Side-chain substitutions in a minibinder against a Lyophyllaceae CSL4 protein

Target, an exosome complex component CSL4 C-terminal domain-containing protein from Lyophyllaceae: MTSTIPVIAQTLTIYRVRPSPPAPDSVVLGSVTRLSPLQALLSISVVDGVPLPPGEEFTGVIRTQDVRATEKDRVKIADCFRGGDVVRGVVISLGDARSYFVTTARNDLGVIFATSEAGATMEPVSWQEMRCPKTGKIEKRKCAKPENL

Starting minibinder, 63 residues: GLSISEIIQEYVKREKIDEAIEKIRKQNPKAKEVKVLGAKFKQYPDEDGDVGFEVTVAYKLIN

Co-folded model of the target and the binder:
Amino acid sequence: MTSTIPVIAQTLTIYRVRPSPPAPDSVVLGSVTRLSPLQALLSISVVDGVPLPPGEEFTGVIRTQDVRATEKDRVKIADCFRGGDVVRGVVISLGDARSYFVTTARNDLGVIFATSEAGATMEPVSWQEMRCPKTGKIEKRKCAKPENL
Amino acid sequence: GLSISEIIQEYVKREKIDEAIEKIRKQNPKAKEVKVLGAKFKQYPDEDGDVGFEVTVAYKLIN
């Protein structure tokens, strides 16, 4: 007779859903494609946990006032995002066609993945800094706090 | 390494696995702990381009 606690294997179908455009309050994932002093552009490829078909990405626009909740007038976009970063954000509102304003002004929003100048995946060391494990060098980012792990 | 697309897909996978584990925890409110031993994830399109997610979780209930 076994005295051990049994292992259970359970299969769940989480959902079947049609990919849809972003809407206010949608949680989005995207990569940073372009920076300017006033904003960062995202290529949005996941909306509310559902991947979009290839080639059907939307544009997200993160304005300086939407990067963080505090000290909004001191935000420098280049200290928060770099091209190729993967960002989690929330849609505020519709912009132009296929374009949406996105906020990262919550602790769980911001950069979730970034590659260092040396080509290594960085690790967050604070909400505003990431470290290259290869060189030890620090780069500034607006980091997302991991809430789902 | 992984492309940006592959990185994003890993985040989708993690999110769906976490959702499945939360459902299992809700199904077992009397357990002191749900000890997860592993998970398998499958994403597939179906007719008309809808997206389906299947997660299989192996776990123990600790009382």

The site includes an exposed strand of the target, Q10 to R16, and a neighboring, largely nonpolar surface containing V46, P51, V86, I112 and F113. In the starting design, the binder's second strand pairs with the target strand through backbone hydrogen bonds, while its first helix lies across the nonpolar surface. All structures and binding effects here are computed rather than measured, and they may be mistaken.

Each candidate is built on and compared with the current lead, initially the starting design. Substitutions are always in the binder, and target residues are identified as such.

Candidate 1 combines K16→M, V51→A and A58→T, and its predicted binding strength grows. On the helix, K16 gives up hydrogen bonds to target Y15 and the G49 backbone, and methionine rests against target I14 and R16 instead. Loop position 51 moves its backbone hydrogen bond from target V17 to R18 and trades target P19 and V50 for P53. Strand position 58 only grazes the target with either side chain. The whole binder shifts, its strand pairing sliding by two residues, and binder E15 gains a salt bridge with target R16. No single substitution can be credited from this comparison. All three are carried forward in the new lead.

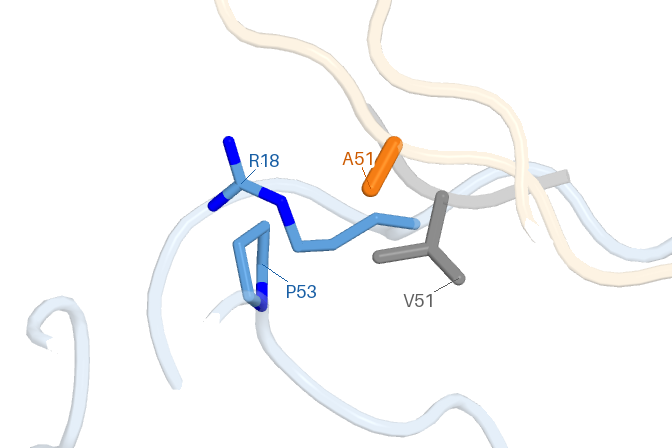
V51→A with target R18 and P53, the previous binder superposed on the new pose; the old side chain is gray, the new one orange and target residues blue. Throughout, dashed lines are the polar contacts of just the one model drawn; the text counts only contacts that most of the models share.

Candidate 2 carries I7→A, which is predicted to disfavor complex formation. Both residues touch target F113 from the helix, but binder I8 next door loses target L29 and G30. Alanine may support this end of the helix less well, although the contacts at position 7 alone do not explain the loss. I7 is retained.

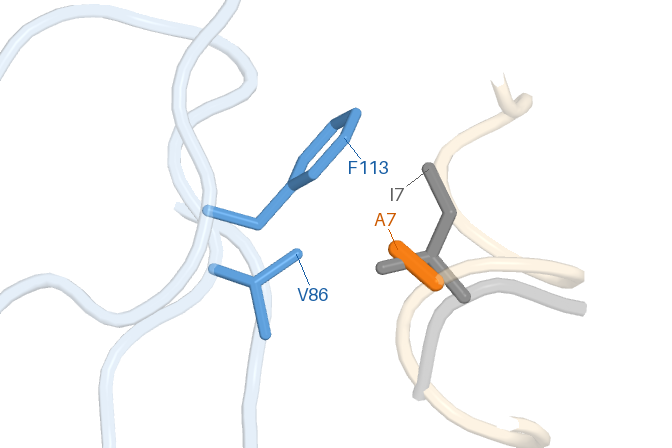
I7→A with target V86 and F113.

With I8→Y, candidate 3 appears in the prediction to bind far less tightly. In the current lead, this helical isoleucine nestles among target L29, G30, V46 and V86. With tyrosine, no reliable bound arrangement emerges, so the new contacts are unknown. A long, rigid ring with a polar tip is plausibly too much for this aliphatic hollow, and I8 stays.

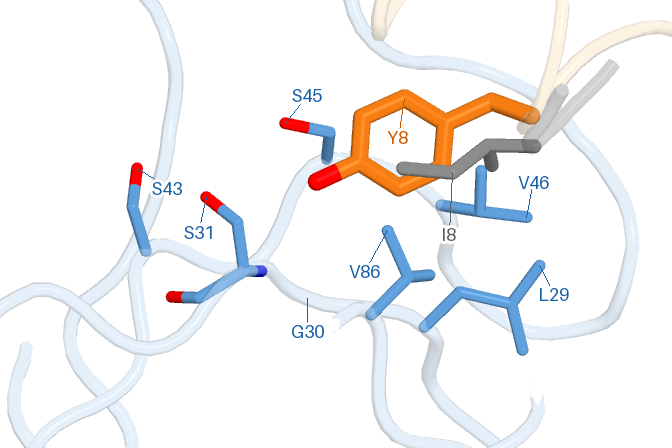
I8→Y with target L29, G30, S31, S43, S45, V46 and V86.

Candidate 4 introduces V55→Y, a predicted loss for binding. This strand position keeps its backbone hydrogen bond to target I14, and tyrosine adds side-chain contact with the same residue. However, binder I8 loses target L29 and G30, and the salt bridge from binder E15 switches from target R16 to R88. The ring may reach I14 at the cost of unsettling the helix. The substitution is dropped.

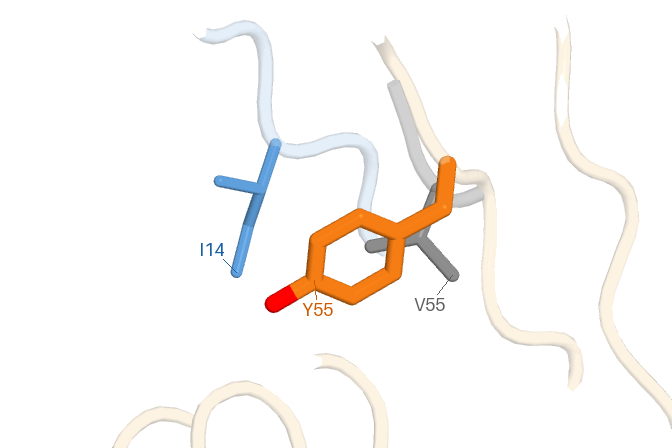
V55→Y with target I14.

For candidate 5, V55→L, the predicted strength of binding grows greatly. Leucine also preserves the backbone bond and lays its side chain against target I14. Binder A51 gains target P51 and binder F53 gains target V46, while binder V12 loses both. Since tyrosine reaches I14 too, the likely distinction is shape: leucine extends farther than valine without the bulk of a ring. This becomes the current lead.

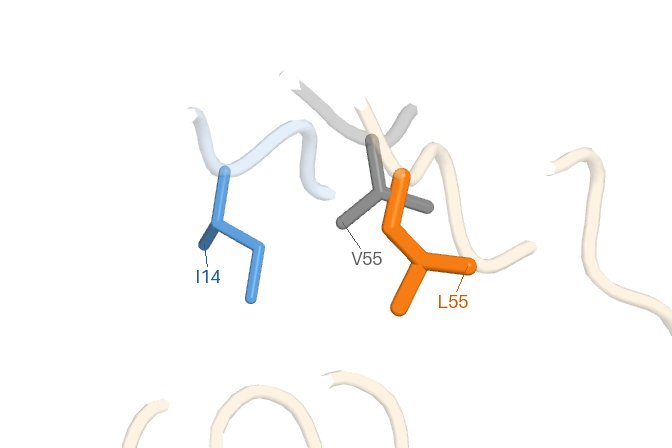
V55→L with target I14.

Candidate 6 makes the reversion M16→K, which is expected to strongly disfavor complex formation. Methionine lies against target I14 and R16, whereas lysine turns to target Y15 and G49. The binder shifts, and its E15 and E19 lose their salt bridges with target R16. An uncharged, flexible chain probably suits a spot between an isoleucine and an arginine better than a positive charge does. This single change shows that M16 matters to the current lead, and it is kept.

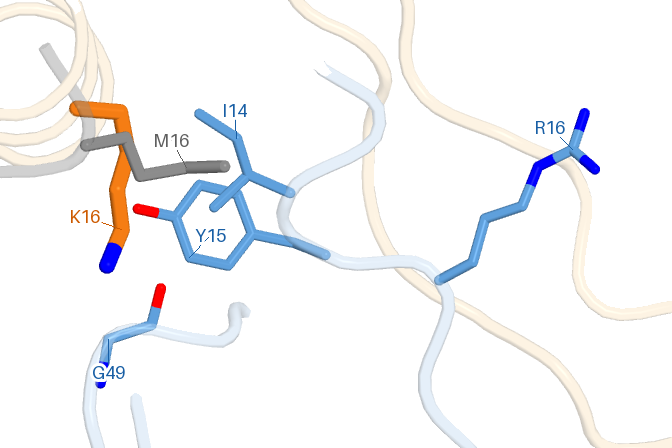
M16→K with target I14, Y15, R16 and G49.

With E15→P, candidate 7 is modelled as binding much less tightly. The glutamate forms salt bridges with target R16 and R88, while proline makes no lasting contact. Proline also lacks the amide hydrogen needed in the middle of a helix, so lost charge pairing and helix distortion may both contribute. E15 remains.

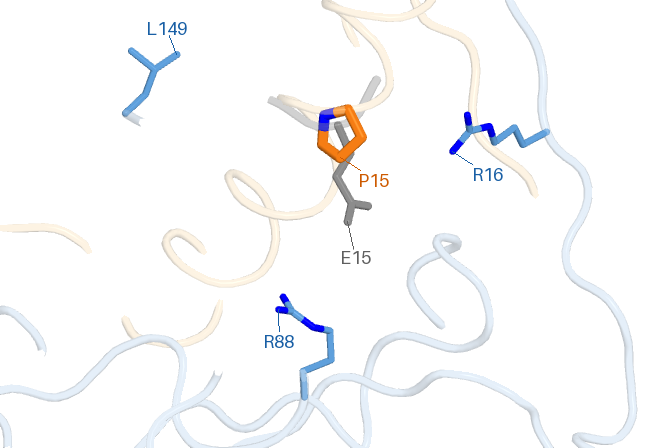
E15→P with target R16, R88 and L149.

Candidate 8 brings together M16→W, E19→T and Y59→L, amounting to a large predicted loss for binding. Tryptophan keeps target I14 but exchanges R16 for G49. Threonine gives up both the contact with target I14 and the salt bridge to R16 that E19 provides from the helix. On the strand, leucine retains the backbone bond to target Q10 but not tyrosine's side-chain contacts with Q10 and T11. Binder E15 also parts from target R16, making the weakened hold on that arginine a plausible cause, though the three effects cannot be separated. None is adopted.

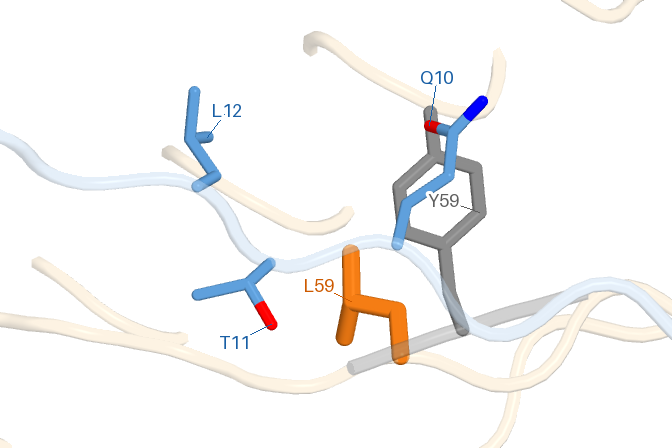
Y59→L with target Q10, T11 and L12.

For candidate 9, with Y11→N, K23→R and L55→F, predicted binding strength declines. On the helix, Y11 spans target L29, R88 and I112, but the shorter asparagine reaches only L29. Arginine keeps lysine's contact with target L12 and adds I14. Phenylalanine holds the backbone bond to target I14 yet loses leucine's side-chain contact. Poorer nonpolar coverage at either 11 or 55 could be responsible, and the lead is unchanged.

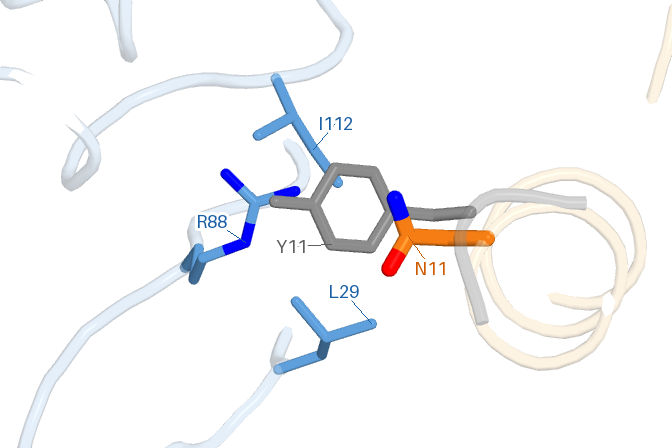
Y11→N with target L29, R88 and I112.

Candidate 10 carries I7→P, which the prediction suggests favors complex formation. Proline touches target F113 just as isoleucine does, and the gains appear nearby: binder I4 picks up target S45 and P51, and binder I8 picks up target V46. Proline is more readily tolerated near the start of a helix than in its middle. Here its ring may fix the backbone in a way that seats those neighbors, which alanine would not do. P7 joins the current lead.

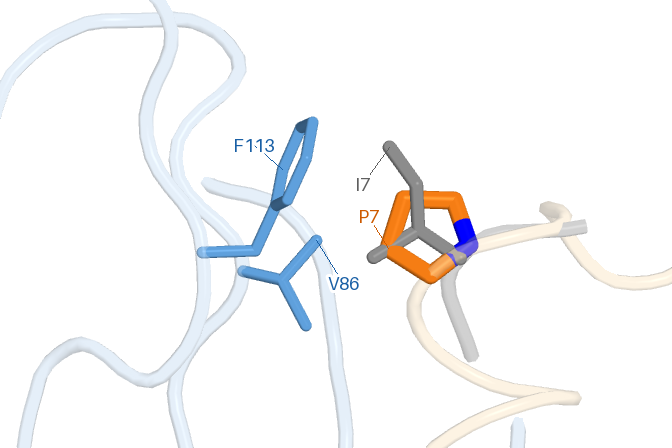
I7→P with target V86 and F113.

With V57→D, candidate 11 is expected to bind far less tightly. The backbone hydrogen bond to target L12 survives, and the only contact lost is between binder M16 and target Y15, so the contacts do little to explain so large an effect. Aspartate is a poor strand former, and its charge may be costly beside a nonpolar residue. V57 is retained.

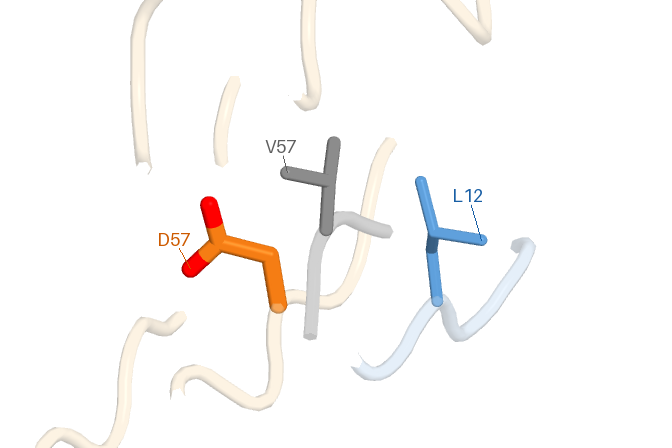
V57→D with target L12.

Candidate 12 introduces I4→L, which is computed to be about neutral for binding. From the loop preceding the helix, leucine still meets target S45 and V46 but no longer P51, and binder I8 loses target L29 and V46. An aliphatic residue of equal size seems to serve despite these adjustments. The lead keeps I4.

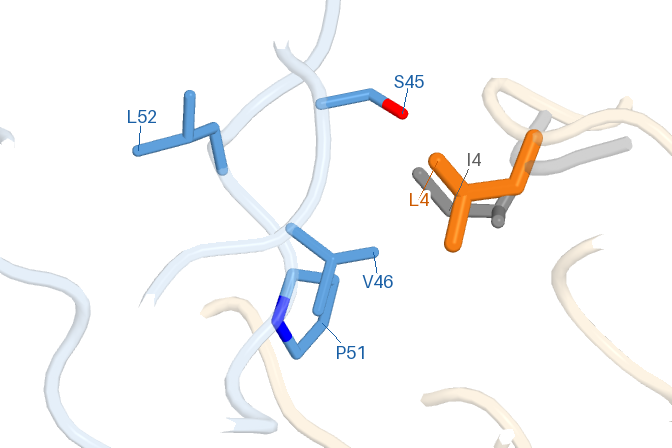
I4→L with target S45, V46, P51 and L52.

For candidate 13, which combines M16→K, A51→V and K60→R, predicted binding strength falls sharply. In the current lead, M16 touches target I14, Y15 and R16, A51 touches target P51 and P53, and K60, on the strand, touches target V7. The variant cannot be placed on the target with confidence. Lysine at 16 is already unfavorable alone and may account for much of this, leaving the other two effects unresolved. All three are discarded.

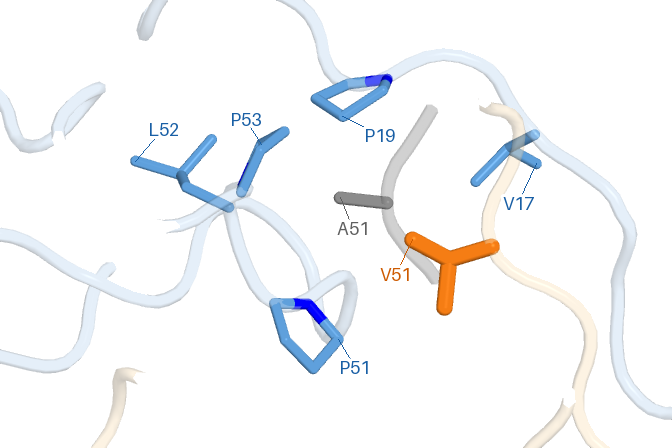
A51→V with target V17, P19, P51, L52 and P53.

Candidate 14 restores three starting residues through M16→K, A51→V and L55→V, which together are predicted to strongly disfavor complex formation. The binder slides back toward its starting position. K16 again hydrogen-bonds to target Y15 and the G49 backbone, V51 pairs with target V17, and position 55 pairs with target L12 instead of I14. Binder E19 loses target I14 and R16. These positions appear collectively to set the strand register, and the lead stands.

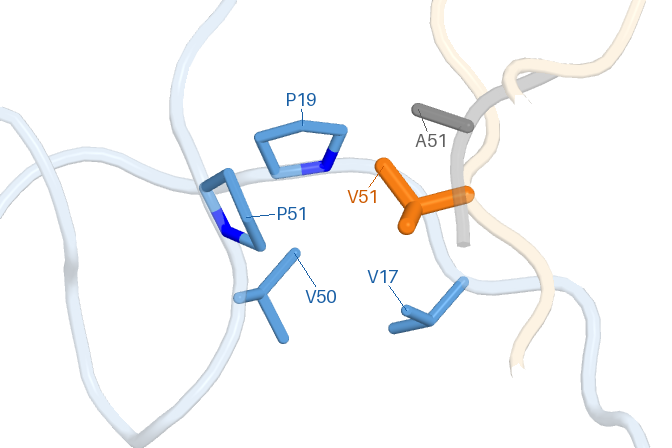
A51→V with target V17, P19, V50 and P51, the previous binder superposed on the new pose.

With K35→R, candidate 15 is modelled as binding about as tightly. Neither side chain makes a stable target contact from this position on the binder's first strand. The positive charge is also conserved, which fits the lack of effect. K35 stays.

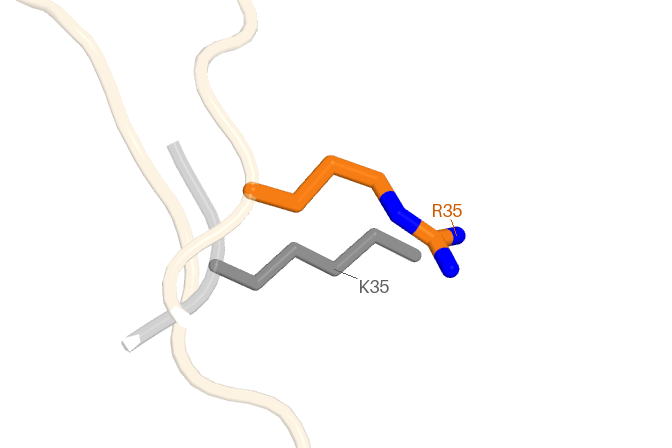
K35→R, with no target residue near enough to draw.

Candidate 16 combines P7→M, Y59→Q and K60→E, a predicted loss for binding. Methionine keeps target F113 and extends to V86, A114 and T121, but binder I4 moves off target S45 and P51. Glutamine retains target Q10 and loses T11, while glutamate leaves target V7 and only brushes target I8. The wider reach at position 7 does not yield a better design in this combination, although no one substitution can be blamed. The set is not kept.

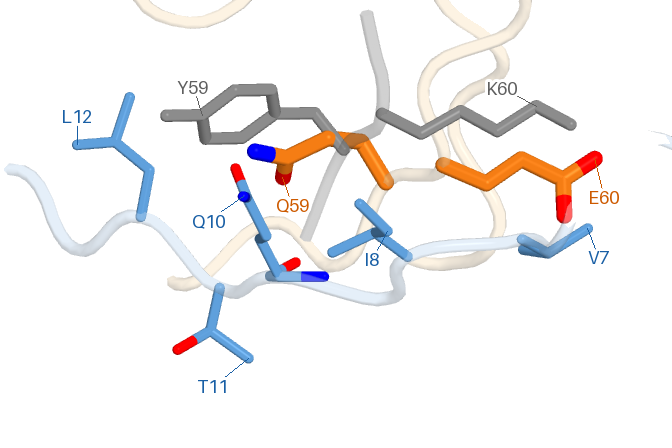
Y59→Q and K60→E with target V7, I8, Q10, T11 and L12.

For candidate 17, with K13→R, Q43→A and Y44→F, predicted binding strength is essentially unchanged. Helix position 13 has no persistent target contact before or after. Q43, on the first strand, and Y44, in the following loop, only skim target P51 and Y15, respectively, and their replacements make no lasting contact. These positions seem peripheral, and the lead is unchanged.

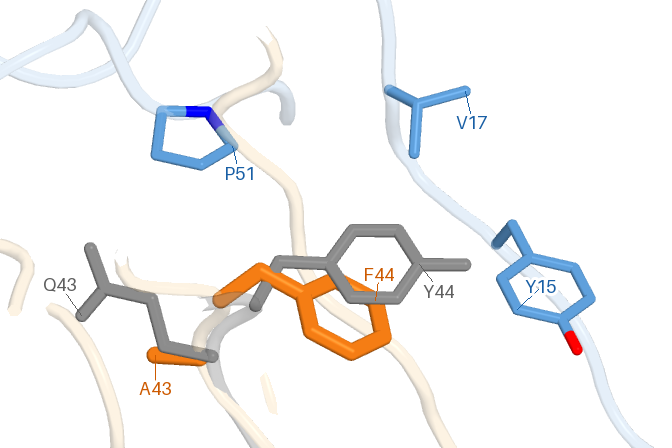
Y44→F and Q43→A with target Y15, V17 and P51.

Candidate 18 carries L2→F, which is expected to leave complex formation largely unaffected. Leucine in the N-terminal loop just grazes target P54, and phenylalanine finds no regular partner. Binder D18 comes close to the like-charged target E147, with no evident net penalty. L2 is retained.

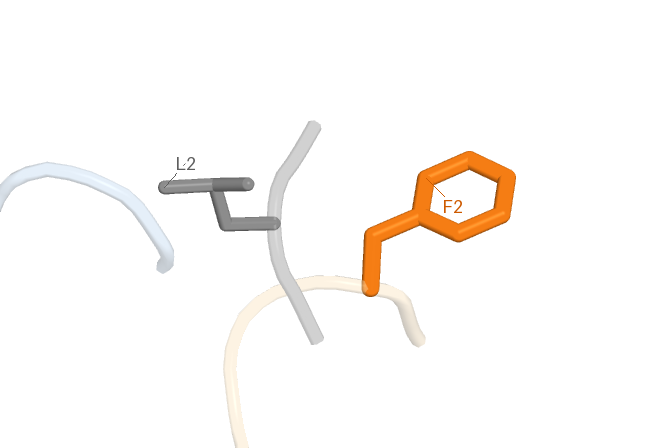
L2→F, with no target residue near enough to draw.

The best design overall is candidate 10, which carries I7→P, K16→M, V51→A, V55→L and A58→T. Its interface is modelled with confidence, and it is predicted to bind far better than the starting design.

Final sequence: GLSISEPIQEYVKREMIDEAIEKIRKQNPKAKEVKVLGAKFKQYPDEDGDAGFELTVTYKLIN

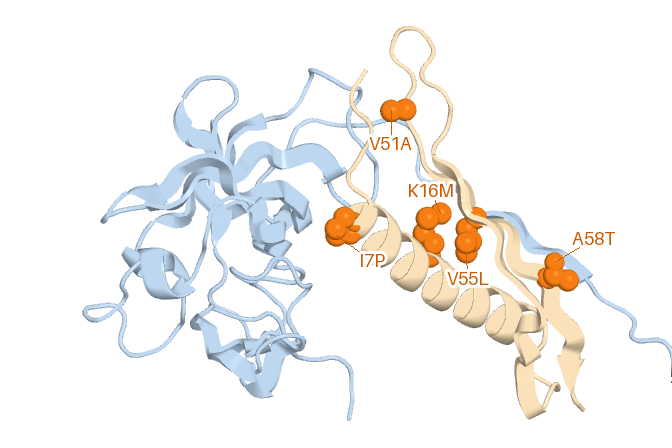
The final complex, with the target pale blue, the binder pale orange and side chains that differ from the start shown as orange spheres.

For this target, the predictions favor a strand in which binder F53, L55, V57 and Y59 pair with the backbone of target R16, I14, L12 and Q10, respectively. Position 55 does best with leucine, which covers target I14 without an aromatic ring, and position 57 prefers valine to aspartate. Along the helix, they favor uncharged methionine at 16 against target I14 to R16, with glutamates at 15 and 19 to pair with target R16; E15 has the more direct support. Near the helix start, they favor isoleucine or leucine at 4, proline at 7 beside target F113, and isoleucine at 8 among target L29, G30, V46 and V86. Y11, Y59 and the small A51 also make contacts that seem worth keeping, though they are changed only in combinations.

The changes to avoid, by prediction, are lysine at 16, tyrosine at 8 or 55, alanine at 7, proline at 15 and aspartate at 57. Positions 2, 13, 35, 43 and 44 tolerate the substitutions tried but show no benefit from them.